# Side-chain replacements in a minibinder against pyridoxamine 5'-phosphate oxidase

Target, pyridoxamine 5'-phosphate oxidase: MNDVKEFLEQNPVEYLATIGLDGEAKVRPIMYYFEENGKYYFCTSTQKPMYKELEANPKFELTAANPEFKWLRISGEVEWIDDIELKQKVIDSNELVESLYGSGDNPIFAVFTIKEGAKAVIADFSGEPAKKYEL

Starting minibinder, 66 residues: STALEREFDEEINLLRSLVPVKAKENGVTDDKAYARAVARWAAKSRKNMRGFLAIFDPLVHMFITN

Here is the predicted structure of the unmutated complex.
């Protein structure tokens, strides 16, 4: 069983914290798209502040919560994807992304995954210990 | 419900107005492709209007503010 994969699939909108270029905490929504070979994939535009922030410092933490008051946190570093086939897979997975970028080779279309070694936590209010994972 | 459908339609119409602007900023030149893609996505999302509306504010931020 892969609890982190299941949580992302059921809650594909996450809130991503980055280190701002000014050294301040920054946060915005992002969307999870798919898992392949144990890696989770996300996208953004090279024109957005979050891209520039992650390019300067790849460290992040993301979180999502569900209606049962369970929550996921993942902390780690982003890894940018150059593989056009993987980038096109993100386009093909979501009609809205396709409408915005056209194809995976659009030069402003950026795809990232979570670099190996990230830490994940799933927790709730059950009184049971938080579940911890290494990605 | 009529209220749920009205809220859903309003948010889809907002996306319809935002997507062409953003697509052209991204260099997408097929003026009709984004309308077709938004229409397909809207039809899919209509099957779960509550689920769609739960993510609307993140969608706006993802596409226009961040």
């Amino acid at each position: 069983m892969n609890d982190v994969k299941e949580f992302l699939e059921q809650n594909p909108v996450e809130y991503l914290a980055t280190i701002g270029l000014d050294g301040e905490a920054k946060v915005r929504p992002i969307m999870y798209y798919f898992e392949e070979n144990g890696k989770y994939y996300f996208c953004t535009s090279t024109q957005k502040p979050m891209y520039k922030e992650l390019e300067a410092n790849p460290k992040f933490e993301l979180t999502a919560a569900n209606p049962e008051f369970k929550w996921l946190r993942i902390s780690g570093e982003v890894e940018w994807i150059d593989d056009i086939e993987l980038k096109q897979k993100v386009i093909d997975s979501n009609e809205l992304v396709e409408s915005l970028y056209g194809s995976g080779d659009n030069p402003i279309f950026a795809v990232f995954t979570i670099k190996e070694g990230a830490k994940a936590v799933i927790a709730d209010f059950s009184g049971e210990p938080a579940k911890k994972y290494e990605l | 419900s009529t209220a749920l459908e009205r809220e859903f339609d309003e948010e889809i119409n907002l996306l319809r107005s935002l997507v062409p602007v953003k697509a052209k900023e991204n260099g997408v030149t097929d003026d009709k492709a984004y309308a077709r893609a938004v229409a397909r996505w809207a039809a899919k999302s209509r099957k779960n209007m509550r689920g769609f509306l739960a993510i609307f504010d993140p969608l706006v931020h993802m596409f226009i503010t961040n």

The target site combines a helical stretch from Glu95 to Tyr101, a strand surface including Val13, Tyr15 and Pro29 to Met31, and loops carrying Gln47, Lys48 and Asn106. Binder helices 1 and 2 lie against the helical stretch, while helix 3 covers the strands and reaches target Leu96 and Leu100.

All structures and binding effects here are computed, not measured. Each variant is made from the working design, meaning the best so far, and compared with it.

## Around the rim of the site

P58M replaces a helix 3 proline that rests on target Val13, Tyr15 and Pro29. Swapped into the working design, it sharply impairs predicted binding. The variant cannot be placed reliably on the target; this surface may only have room for a compact residue.

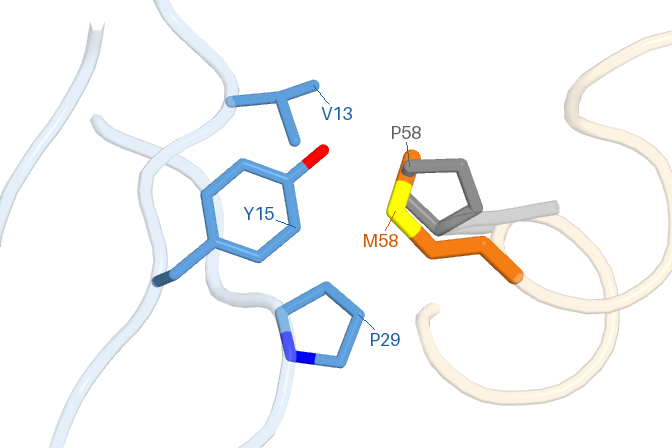
P58M beside target Val13, Tyr15 and Pro29, with the old side chain gray, the new one orange and target residues blue. Here and below, any dashes link polar atoms that lie close in one sampled model; some don't hold up in repeat predictions, and the text doesn't count them.

E25A shortens a helix 1 glutamate that only grazes target Gln47. Its computed effect is to weaken binding greatly. No dependable pose emerges, and so faint a contact does not explain the loss.

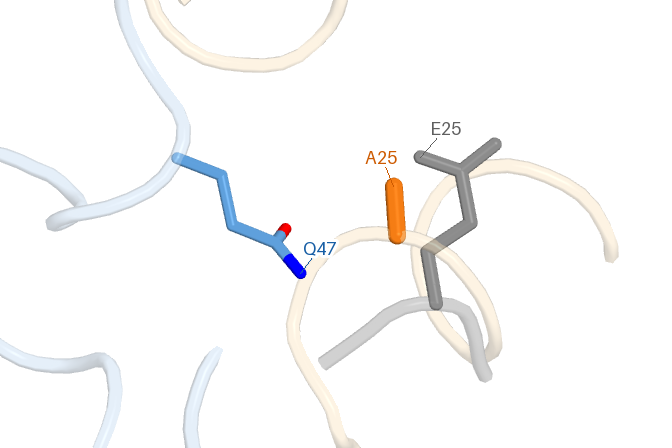
E25A laid onto the working design's pose, near target Gln47.

A37Y puts a ring on helix 2, where alanine sits against target Glu95 and Ser99. Versus the working design, the variant is predicted to bind far more weakly. Its placement is uncertain, plausibly because tyrosine cannot fit where the helices approach closely.

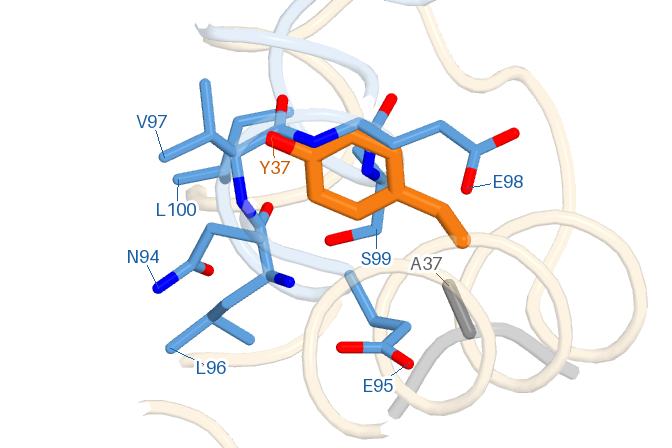
A37Y overlaid on the working design's pose, with target Asn94 through Leu100.

V19Y/I55L/N66L changes a valine touching target Leu100, an isoleucine touching target Val13, and the terminal asparagine, which brushes target Arg28, Lys48 and Pro49. In silico, affinity declines steeply. With three replacements and no trustworthy complex, the cause cannot be assigned.

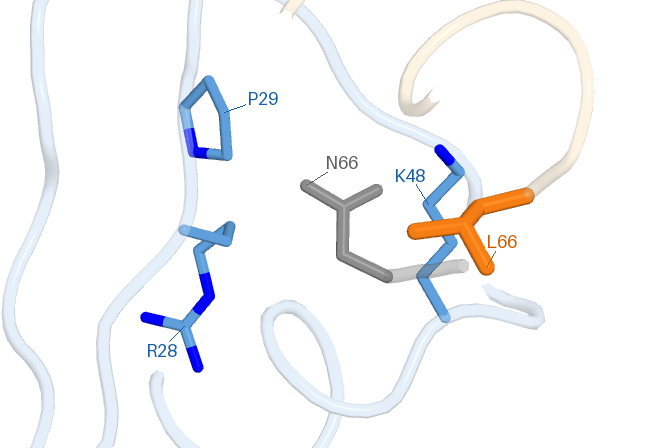
N66L laid onto the working design's pose, with target Arg28, Pro29 and Lys48.

## Target Leu100 and the Gln47–Lys48 loop

F63H replaces the helix 3 phenylalanine lying against target Leu96 and Leu100. Introduced into the working design, it impairs modelled binding. The bound arrangement is unresolved, but a smaller, more polar ring probably suits two leucines less well.

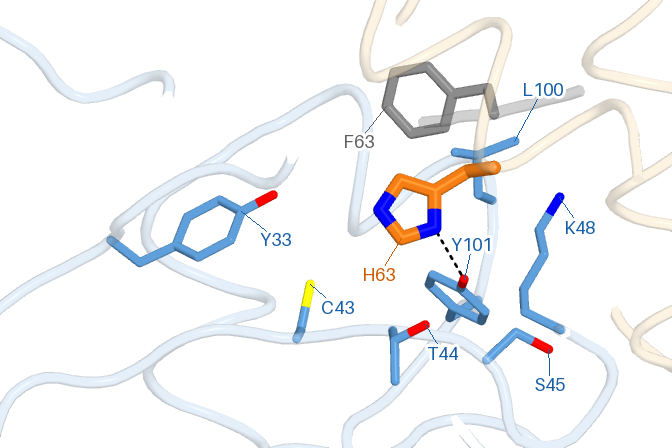
F63H with target residues including Tyr33, Lys48, Leu100 and Tyr101.

E25I puts a branched hydrocarbon in place of the glutamate that skims target Gln47. What this does to predicted binding is weaken it severely. No reliable pose results. Since alanine also fares badly, the acidic group may matter, perhaps within the binder itself.

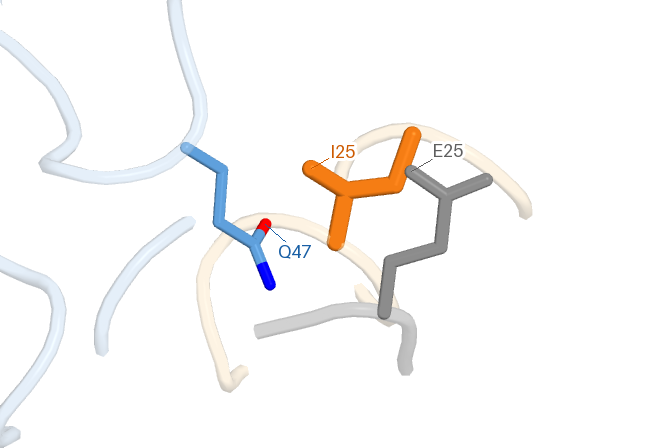
E25I overlaid on the working design's pose, beside target Gln47.

N66W enlarges the binder's terminal residue, loosely associated with target Arg28, Lys48 and Pro49. Against the working design, this variant is expected to bind much more weakly. Its contacts are uncertain; a bulky aromatic may be ill suited to this positively charged edge.

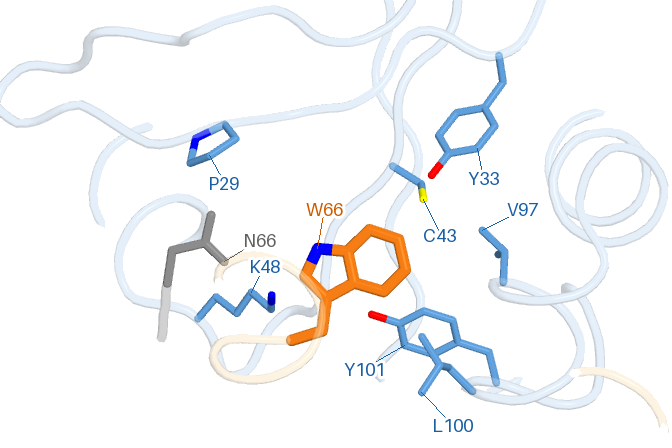
N66W laid onto the working design's pose, with target residues including Pro29, Tyr33 and Lys48.

## Across the helical stretch and the strands

N26L/P58F/M62E alters both sides of the interface. Binder Asn26 hydrogen-bonds to the backbone of target Leu100, contacts target Tyr101 and Ile108, and makes a backbone hydrogen bond with target Asn106. Binder Pro58 sits on the strands, while binder Met62 meets target Met31 and has a backbone hydrogen bond to target Lys48. Computed affinity falls far below the working design's. No credible complex remains. Lost hydrogen bonding, crowding or a buried charge could each contribute.

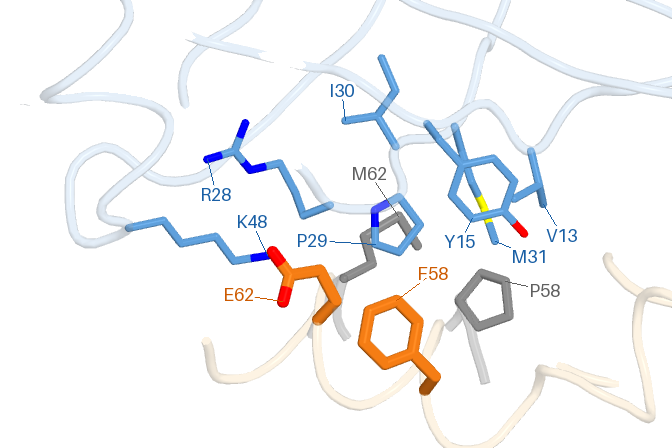
M62E and P58F with target Val13, Tyr15, Arg28 through Met31, and Lys48.

K22L replaces a helix 1 lysine that leans on target Leu100. In the working design, the change strongly impairs predicted binding. The pose is undetermined. Lysine may offer something leucine cannot: a flexible hydrocarbon stem for packing, with a charged tip for solvent.

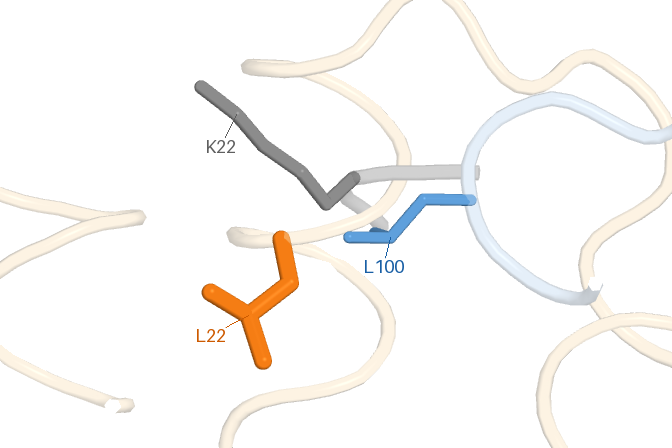
K22L next to target Leu100.

L59K adds charge to helix 3, where leucine lightly touches target Met31 and Leu96. Its modelled effect is to weaken binding drastically. The variant has no convincing placement, possibly because lysine would have to shed water between hydrophobic residues.

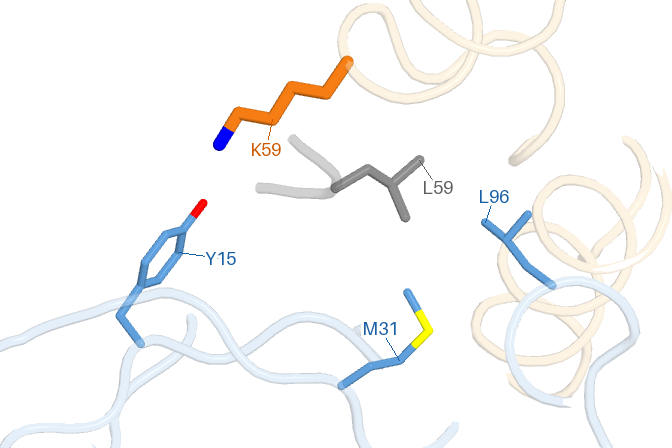
L59K overlaid on the working design's pose, with target Tyr15, Met31 and Leu96.

## The binder's C-terminal end

N66D makes the terminal side chain acidic, where asparagine brushes target Arg28, Lys48 and Pro49. Compared with the working design, the variant is predicted to bind tighter, and it is carried forward. Binder Asp66 only grazes target Lys48 and Pro49. No salt bridge appears, so longer-range attraction to this basic edge is a tentative explanation.

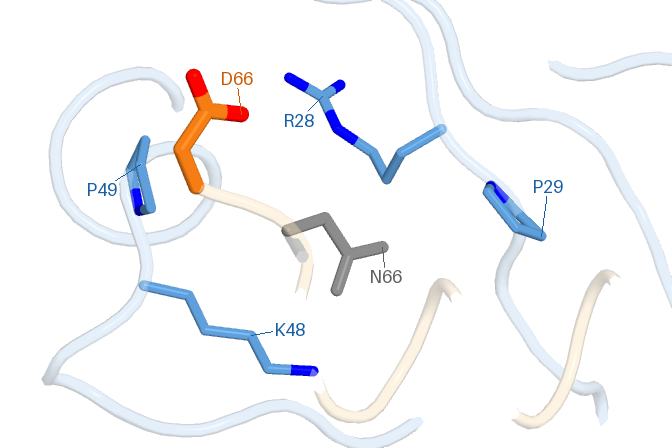
N66D with target Arg28, Pro29, Lys48 and Pro49.

M62I replaces a methionine that now covers target Pro29, Ile30 and Met31 and retains its backbone hydrogen bond to target Lys48. In silico, affinity improves, and this becomes the working design. Binder Ile62 keeps all those contacts, and binder Phe63 gains one with target Met31. The shorter, stiffer side chain may let helix 3 settle more snugly.

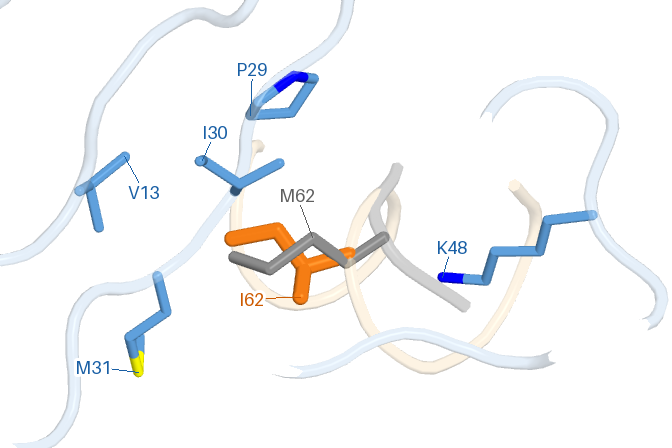
M62I with target Val13, Pro29, Ile30, Met31 and Lys48.

## Along target Glu95 to Leu100

Y34R replaces a helix 2 tyrosine resting on target Ser99. Swapped into the working design, it greatly boosts predicted binding and is kept. Binder Arg34 still meets target Ser99, while binder Ala37 loses contact with target Glu95. These contacts do not explain the gain, though positive charge may suit a target helix bearing Glu95 and Glu98.

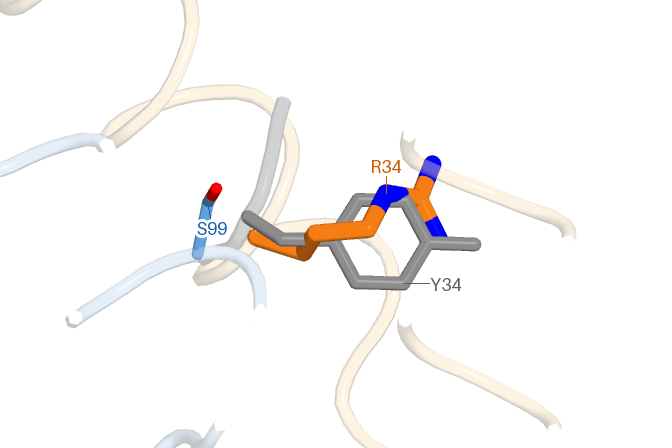
Y34R beside target Ser99.

E11K/E25D/V38F changes binder Glu11, which has no persistent target contact, and binder Glu25 and Val38, which skim target Gln47 and Ser99 respectively. Together they strengthen computed binding, and all three are carried forward. Binder Lys11 stays off the interface and Asp25 still grazes target Gln47. Binder Phe38 and Leu59 now press on target Leu96, and binder Arg34 gains a backbone hydrogen bond to target Ser99. Better burial of that leucine is a plausible reason, but no replacement is tested alone.

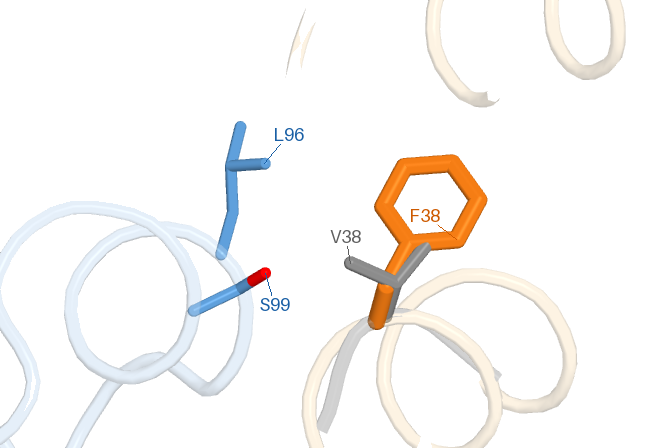
V38F with target Leu96 and Ser99.

K22R/N26W/D66S replaces the lysine against target Leu100, the asparagine hydrogen-bonded to that residue's backbone, and the aspartate now resting on target Lys48. Relative to the working design, the variant is predicted to bind far more weakly. Its pose is unreliable. Bulk at binder position 26 or lost charge at 66 could be responsible, and arginine at 22 cannot be excluded.

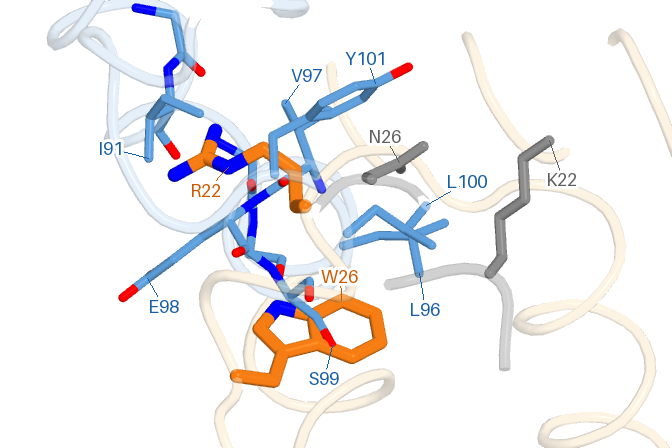
N26W and K22R laid onto the working design's pose, with target Val90, Ile91 and Asn94 through Tyr101.

W41F shrinks the helix 2 aromatic covering target Glu95 and Leu96. In silico, affinity is about on par with the working design, which keeps tryptophan. Binder Phe41 holds both contacts, although binder Lys44 loses its packing against target Glu95. A single ring appears sufficient here.

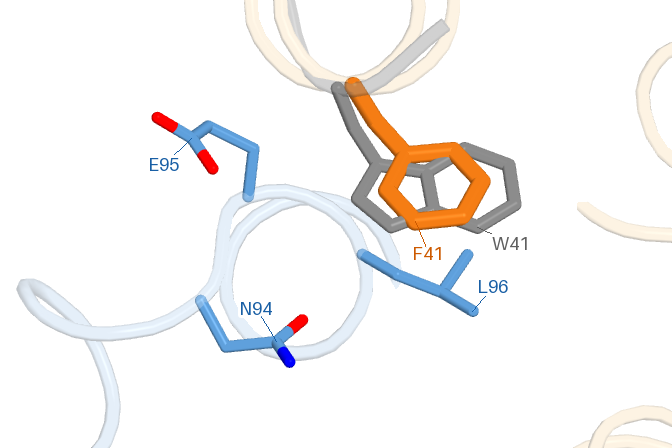
W41F with target Asn94, Glu95 and Leu96.

A23Q/R40E/L59F changes an alanine against target Leu100, an arginine salt-bridged to target Glu98, and a leucine against target Leu96. Placed in the working design, the set severely impairs modelled binding. No dependable complex results. Charge repulsion at binder position 40 and crowding at 23 or 59 are all possible, and cannot be separated.

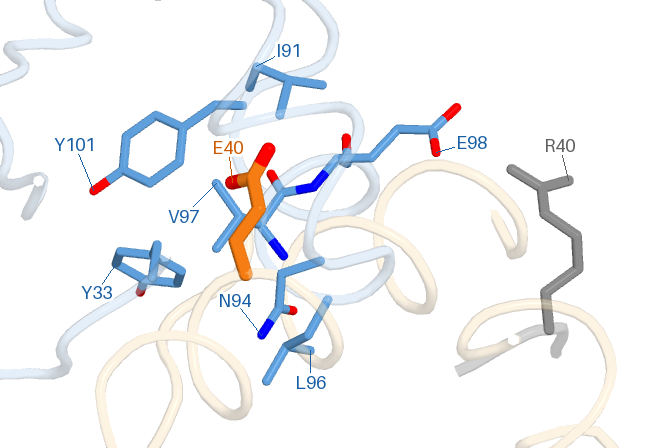
R40E overlaid on the working design's pose, with target residues including Asn94, Leu96 and Glu98.

R40H changes only the arginine paired with target Glu98. What it does to predicted binding is leave it about as is, so arginine stays. Binder His40 lies against target Glu95 instead, and binder Arg34 loses its backbone hydrogen bond to target Ser99. The salt bridge seems dispensable, or the new packing offsets its loss.

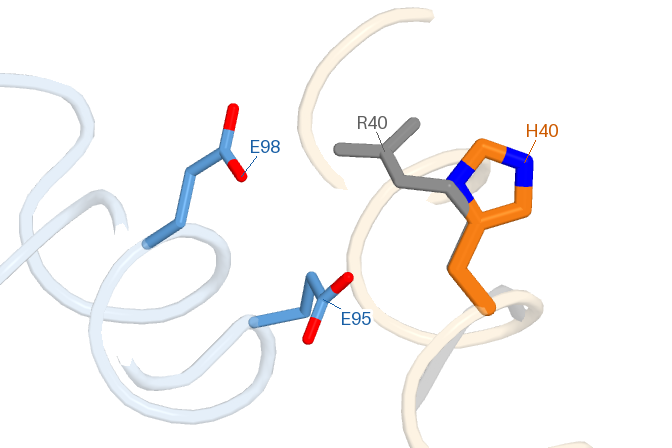
R40H with target Glu95 and Glu98.

## The whole interface

The best design of the series carries E11K/E25D/Y34R/V38F/M62I/N66D. It ranks far above the start in predicted binding, and its interface is modelled with confidence.

Final sequence: STALEREFDEKINLLRSLVPVKAKDNGVTDDKARARAFARWAAKSRKNMRGFLAIFDPLVHIFITD

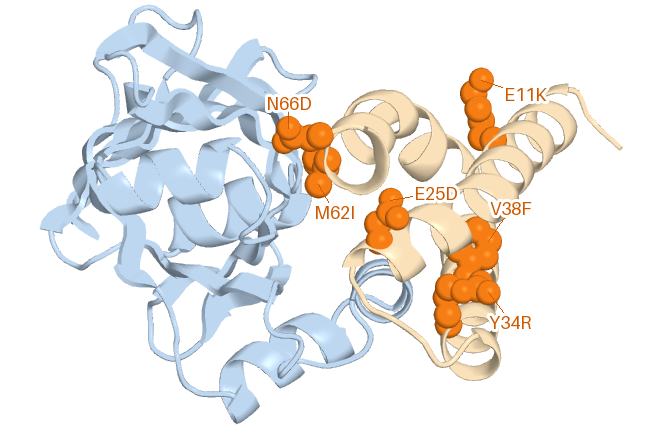
The final complex, with the target pale blue, the binder pale orange and side chains that differ from the start as orange spheres.

The predictions favor a hydrophobic center over target Met31, Leu96 and Leu100, supplied by binder Phe38, Trp41, Leu59, Ile62 and Phe63. Single replacements support isoleucine over methionine at 62, nonpolar side chains at 59 and 63, and either tryptophan or phenylalanine at 41. Support for Phe38 comes only from a combined variant. Where the chains approach closely, compact residues are preferred: binder Ala37 against target Ser99, and binder Pro58 on the strands.

Around that center, the predictions favor polar binder residues: arginine at 34, lysine at 22, an acid at 25 and aspartate at 66, beside target Lys48. Position 40 accepts arginine or histidine. Binder Asn26 supplies hydrogen bonds and binder Lys44 pairs with target Glu95, though neither is tested alone. The changes to avoid, by these predictions, are added bulk at 37, 58 or 66, charge or polarity at 59 or 63, and plain hydrocarbon side chains at 22 or 25.